Mutating a nanobody against a Campylobacterales DUF695 protein

The target is a DUF695 domain-containing protein from Campylobacterales.

Target sequence: MEEKWYLENTGNINQMLRVRDDIDLPQTMREFPHLVLINHDFHASDDIMFPDASCIAFFTVFENNHLEALEEENSAALLAVDICEGLMQFYLYSKDPEKTIYDCIEFLKSNELYKCSFEIIKNDKGERLNNLI

Starting nanobody, numbered sequentially along the chain: QVQLVESGGGLVQPGGSLRLSCVDSRSSSRVLRMNWYRQAPGKERELVAALLDNGDANYADSVKGRFTISRDNAKNTVYLQMRDLKPEDTAVYYCNLILAPGFEITPWGQGTQVTVSS

Folding the sequences together gives this model.
Amino acid sequence: MEEKWYLENTGNINQMLRVRDDIDLPQTMREFPHLVLINHDFHASDDIMFPDASCIAFFTVFENNHLEALEEENSAALLAVDICEGLMQFYLYSKDPEKTIYDCIEFLKSNELYKCSFEIIKNDKGERLNNLI
Amino acid sequence: QVQLVESGGGLVQPGGSLRLSCVDSRSSSRVLRMNWYRQAPGKERELVAALLDNGDANYADSVKGRFTISRDNAKNTVYLQMRDLKPEDTAVYYCNLILAPGFEITPWGQGTQVTVSS
């Protein structure tokens, strides 16, 4: 069976970049051309290039329950998650980025601990992600 | 529950070598990434080496060319081979793992002391 994610070697020890390995990236980027970046700043600690266990658990639920549902609806696809030096970024490619952001905000709005910011790059067509890999 | 045991530390002269070991008592979880950290007295813990599940390794600039991370899958052991040791490498060394599928991070073990003295 193909693994869903692989770890991309960026050459930066303080970075963990996981990228979809179960999907045709070029075709997916053509179908979902608009990039929605979901950003979470986390505190660096003595233990860390990575968020703590509670933070990881929260975003695992967000990913598995909300973002996966968007993909099942053919609305968006999560193609990468980049954790680098206190910043966690979700690379979510979308057909309708304004609706996608609205839906993500609705999921996240009751959460007071893990604040996120959002960016839209319309018609990115994979450019931002391809510059990382 | 995951139990990581670091060993292989000791007292060495500058220019010496040590090989640290990190034994994972778990038998079957997929390991995505293996890390070695160190913590010198009065300093924050810092990441010095990482081994990805595809076999690629990355290093902090301060140890690049001198340290090598590797693994022995048959023994569930991660190694840190340290060469050309310097006084500034003196620290307690710790390992942890990043596990599939949830990217869980294993808790810290006791660590192993490396002392490089002239």

Every structure and binding outcome described here is a computational prediction rather than a measurement.

Design 1. With N58->L and A100->G, the predicted strength of binding grows over that of the starting nanobody. In CDR2, leucine gives up asparagine's hydrogen bond to target N9 but still lies against target G11 and I13, a nonpolar patch that may suit it better. Binder position 100 makes no lasting contact either way, though its share in the gain cannot be separated. This design becomes the reference, the best so far and the base for further mutations.

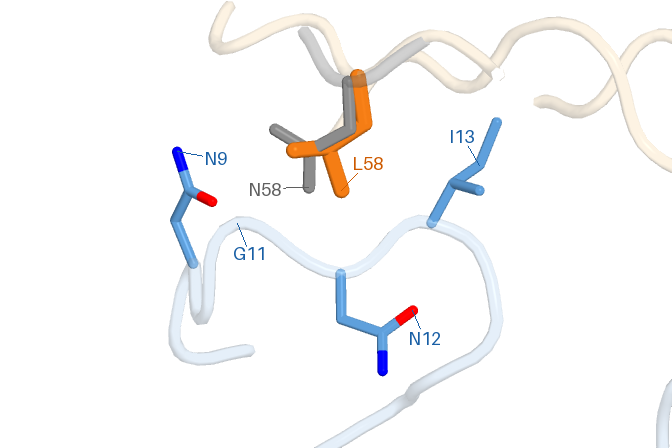
N58->L beside target N9, G11 and I13, with the old side chain gray, the new one orange and target residues blue. Each close-up shows one of several predicted models, with close polar atoms joined by dashes; the text follows the consensus of the predictions, so the two can differ.

Design 2. Introduced into the reference, R33->V and I98->W produce a large loss in predicted binding. Binder R33, in CDR1, hydrogen-bonds to the backbone of target I13 and Q15 and rests on target F50, while binder I98 sits against target M16. The variant cannot be placed reliably on the target. Valine's side chain cannot make those bonds, and tryptophan may be too bulky, so either could be responsible.

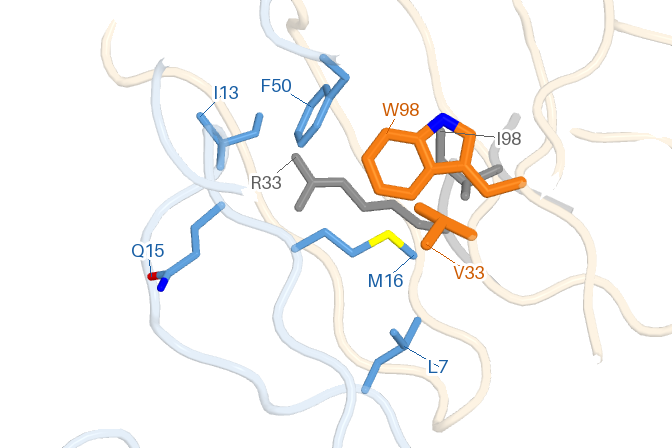
R33->V and I98->W with target I13, Q15, M16 and F50.

Design 3. The CDR3 pair G102->Y and I105->Q improves predicted affinity. Glycine only grazes target I56 and T60, whereas tyrosine lies on the target helix at T60 and E63 and hydrogen-bonds to N64. Glutamine turns a glancing contact with target F50 and P51 into hydrogen bonds to their backbone. Elsewhere, binder R33 reaches target M16, binder L52 reaches target L7, and the backbone of binder P101 bonds to target R18, suggesting a closer fit overall. Both mutations join the reference.

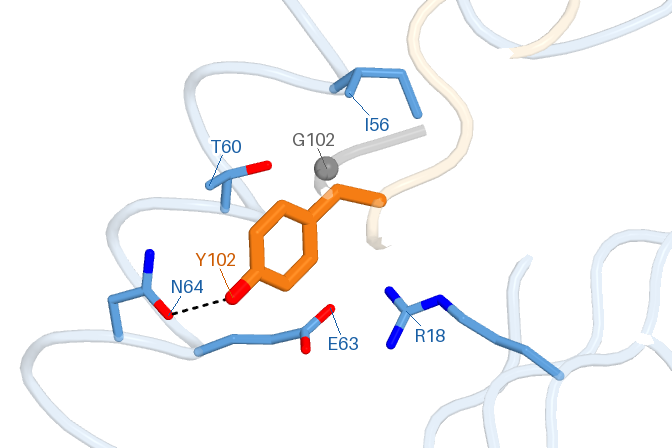
G102->Y with target I56, T60, E63 and N64.

Design 4. Built from the reference, the R33->G variant is predicted to be much the weaker binder. Glycine removes the guanidinium that bonds to the backbone of target I13 and Q15, along with the packing against target M16 and F50, and no convincing binding mode remains. As a lone mutation, it shows that the modelled complex depends on this side chain. R33 stays.

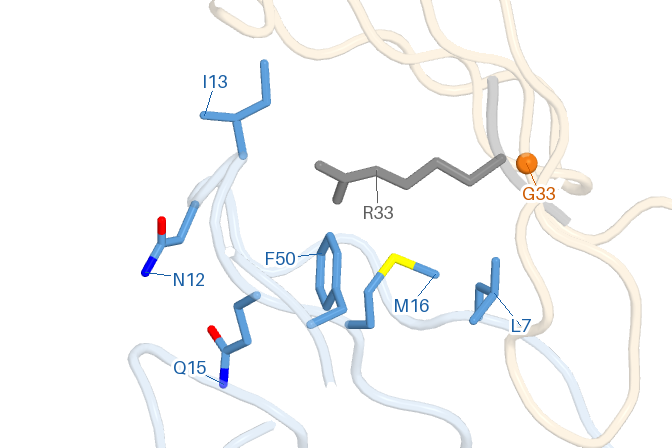
R33->G with target I13, Q15, M16 and F50.

Design 5. Here is what Y59->F and P101->H do to this binder: they lower its predicted affinity. Either ring at position 59 merely brushes target I13. Histidine keeps the backbone bond to target R18 and adds contact with target W5, but binder Q105 loses its bonds to the target backbone. Proline may help hold CDR3 in shape, although the pairing leaves that uncertain. Neither mutation is kept.

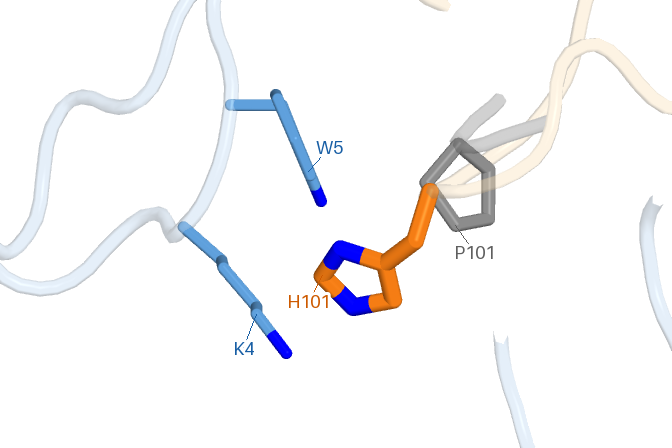
P101->H near target K4 and W5.

Design 6. For the Y59->L variant, the computed strength of binding persists at about the same level. Leucine, like tyrosine, only skims target I13, so the aromatic ring seems dispensable. Binder Q105 loses its bond to target F50 at no evident cost. The reference is unchanged.

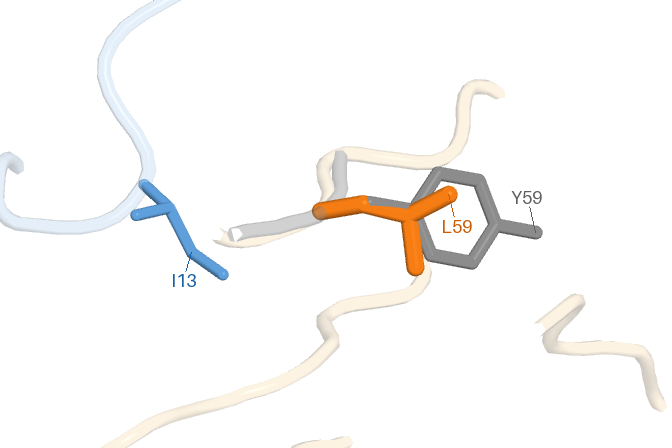
Y59->L near target I13.

Design 7. Placed in the reference, L52->R and L58->T produce a large loss in expected binding. Binder L52 covers target L7 and N9, and binder L58 covers target G11 and I13; with both replaced, the nanobody finds no dependable orientation. A long charged side chain and a short polar one probably suit these largely nonpolar contacts poorly, but their effects cannot be told apart. Both leucines stay.

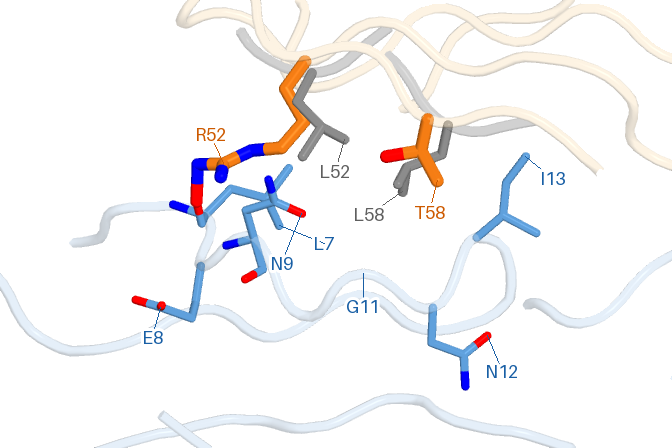
L52->R and L58->T with target L7, N9, G11 and I13.

Design 8. The charge reversal R30->E weakens predicted affinity. Arginine forms a salt bridge with target E3 and a hydrogen bond to the backbone of target W5. Glutamate holds no stable contact, plausibly because E3 repels it, and binder R33 also loses touch with target F50. The reference keeps R30.

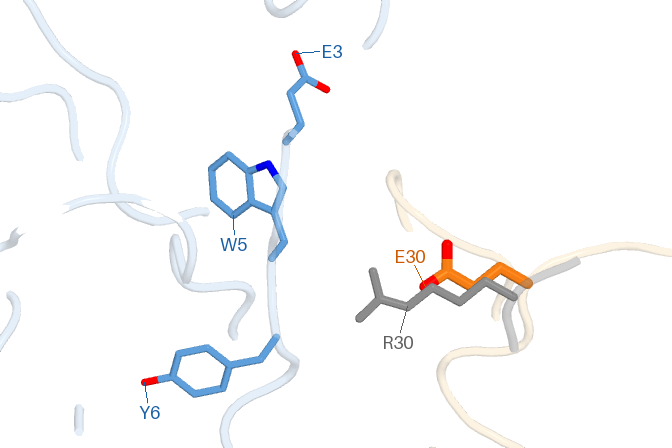
R30->E with target E3, W5 and Y6.

Design 9. The Q105->P variant, built from the reference, is the stronger binder in the model. It trades hydrogen bonds to the backbone of target F50 and P51 for packing against target D52, A53 and I56, where a loop runs into a helix. Binder E44 also comes against target D47, despite their like charges. The compact ring may fit this surface better and stiffen CDR3. This becomes the reference.

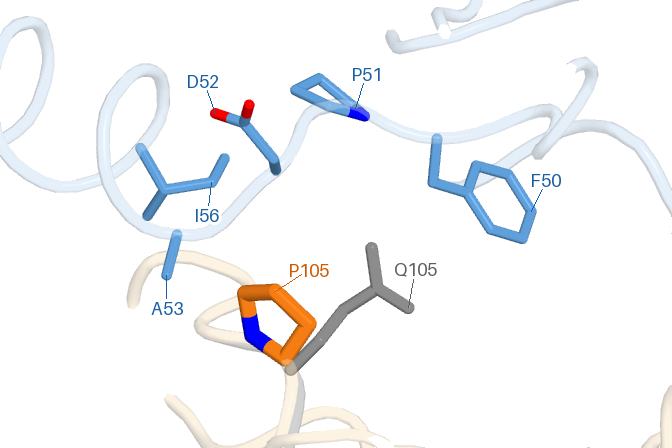
Q105->P with target F50, P51, D52, A53 and I56.

Design 10. What R30->Y and P101->M do together is lower the predicted affinity. In this reference, binder R30 only grazes target E3, and tyrosine finds no lasting partner. Methionine, like histidine earlier, reaches target W5 and keeps the backbone bond to target R18. The contacts do not readily explain the loss, though it again fits a structural role for proline. Both mutations are dropped.

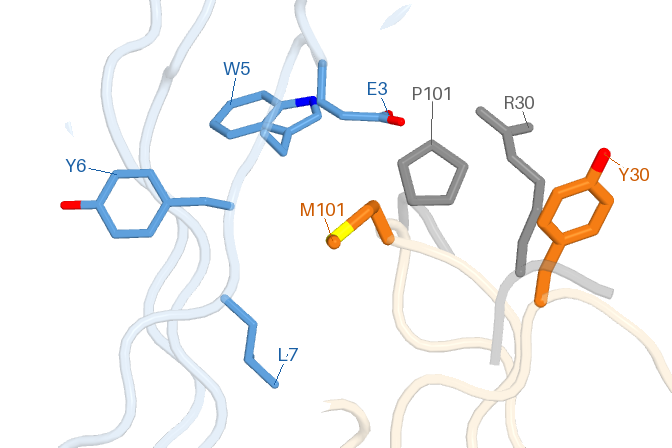
P101->M and R30->Y with target E3, W5, Y6 and L7.

Design 11. With F103->T, predicted binding strength holds roughly steady. Phenylalanine lies across target strand residues L7, M16, L17, R18 and I83, of which threonine retains only M16. Binder L52 also leaves target L7, and binder P101 loses its bond to target R18. New CDR1 contacts may compensate, as binder L32 and R33 meet target L7 and binder R30 settles on target E3. The reference keeps F103.

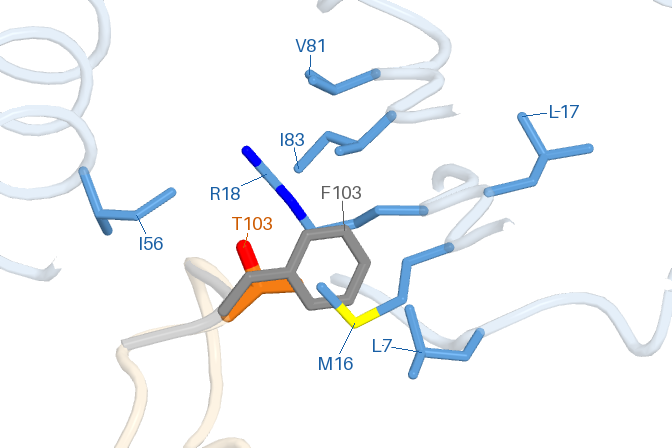
F103->T with target L7, M16, L17, R18 and I83.

Design 12. Introduced into the reference, E104->D produces essentially no net change in predicted binding. Glutamate just brushes target I56, and aspartate is similarly marginal beside target A53 and I56. Shortening a peripheral side chain while keeping its charge probably disturbs little. The mutation is not carried forward.

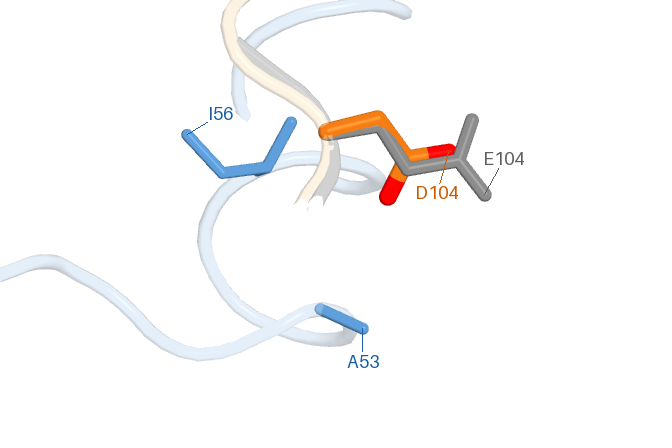
E104->D near target A53 and I56.

Design 13. Combining A50->I with Y102->F sharply weakens predicted affinity. Isoleucine, like alanine, contacts target I13. Phenylalanine touches target T60 and N64 but leaves E63 and, lacking a hydroxyl, cannot hydrogen-bond to N64. Binder E44, F103 and P105 also lose contact with target D47, L17 and D52, respectively. The missing hydroxyl, crowding at binder position 50, or both could account for this. Neither mutation is kept.

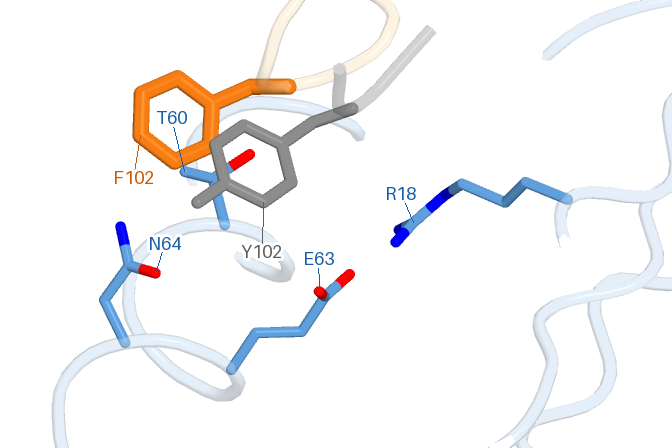
Y102->F with target T60, E63 and N64.

Design 14. Made from the reference, the variant with L52->F and P101->I is predicted to be the weaker binder. Phenylalanine retains leucine's contacts with target L7 and N9. Isoleucine adds target W5 while keeping the backbone bond to target R18, and binder R30 gains a salt bridge to target E2. These gains leave the decline unexplained, although proline has once more been removed. The reference stands.

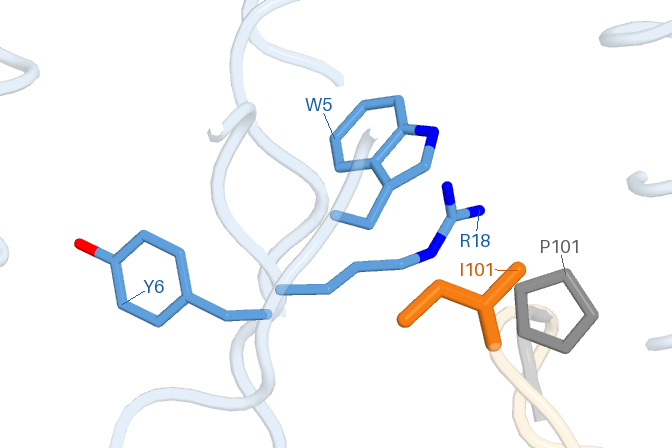
P101->I with target W5, Y6 and R18.

Design 15. Here is the effect of R33->W and F103->L: they greatly lower predicted affinity. The variant has no trustworthy placement on the target. Tryptophan is unlikely to reproduce arginine's bonds to the backbone of target I13 and Q15, and leucine offers the target strands less surface than phenylalanine. Since binder position 103 tolerates threonine and removing R33 alone is so costly, R33->W is the likelier cause. Both are discarded.

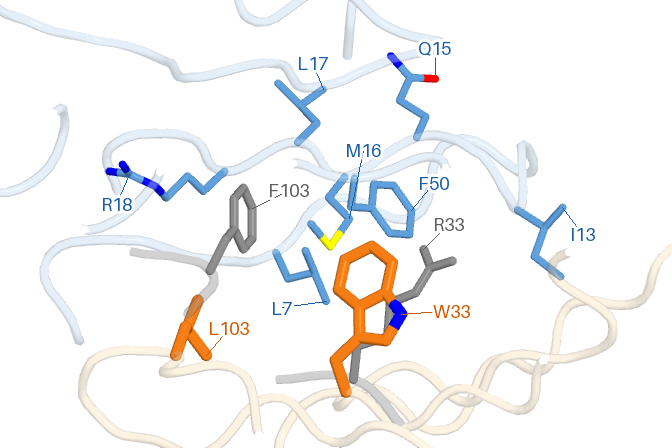
F103->L and R33->W laid onto the reference's pose, with target I13, Q15, M16, R18 and F50.

The best overall is design 9, carrying N58->L, A100->G, G102->Y and I105->P relative to the start. It is predicted to bind far better than the starting nanobody, and its interface is modelled with confidence.

Final sequence: QVQLVESGGGLVQPGGSLRLSCVDSRSSSRVLRMNWYRQAPGKERELVAALLDNGDALYADSVKGRFTISRDNAKNTVYLQMRDLKPEDTAVYYCNLILGPYFEPTPWGQGTQVTVSS

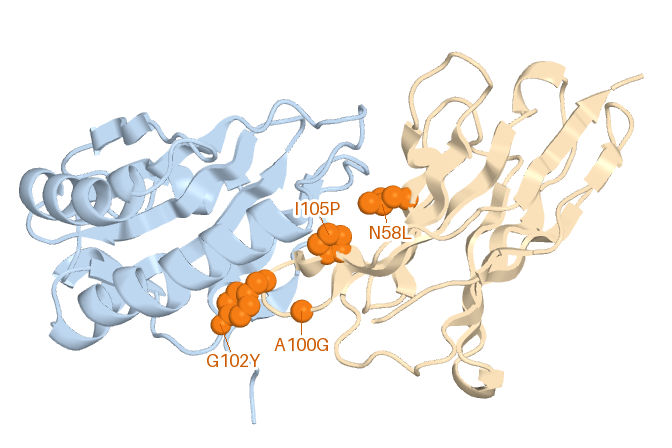
The final complex, with the target pale blue, the binder pale orange and side chains that differ from the start as orange spheres.

Against this target, the predictions most clearly favor arginine at binder position 33, bonding to the backbone of target I13 and Q15 and lying on M16 and F50. In CDR2 they favor leucines at 52 and 58, over target L7, N9, G11 and I13. In CDR3 they favor tyrosine at 102, bonding to target N64, and proline at 105, against target A53 and I56. Binder A50, I98 and P101 look best left alone, although the evidence for these, as for 52, 58 and 102, comes only from paired mutations. Binder positions 59, 103 and 104 allow some latitude. The predictions disfavor replacing R33, putting an acid at binder position 30 near target E3, and making both CDR2 leucines polar or charged.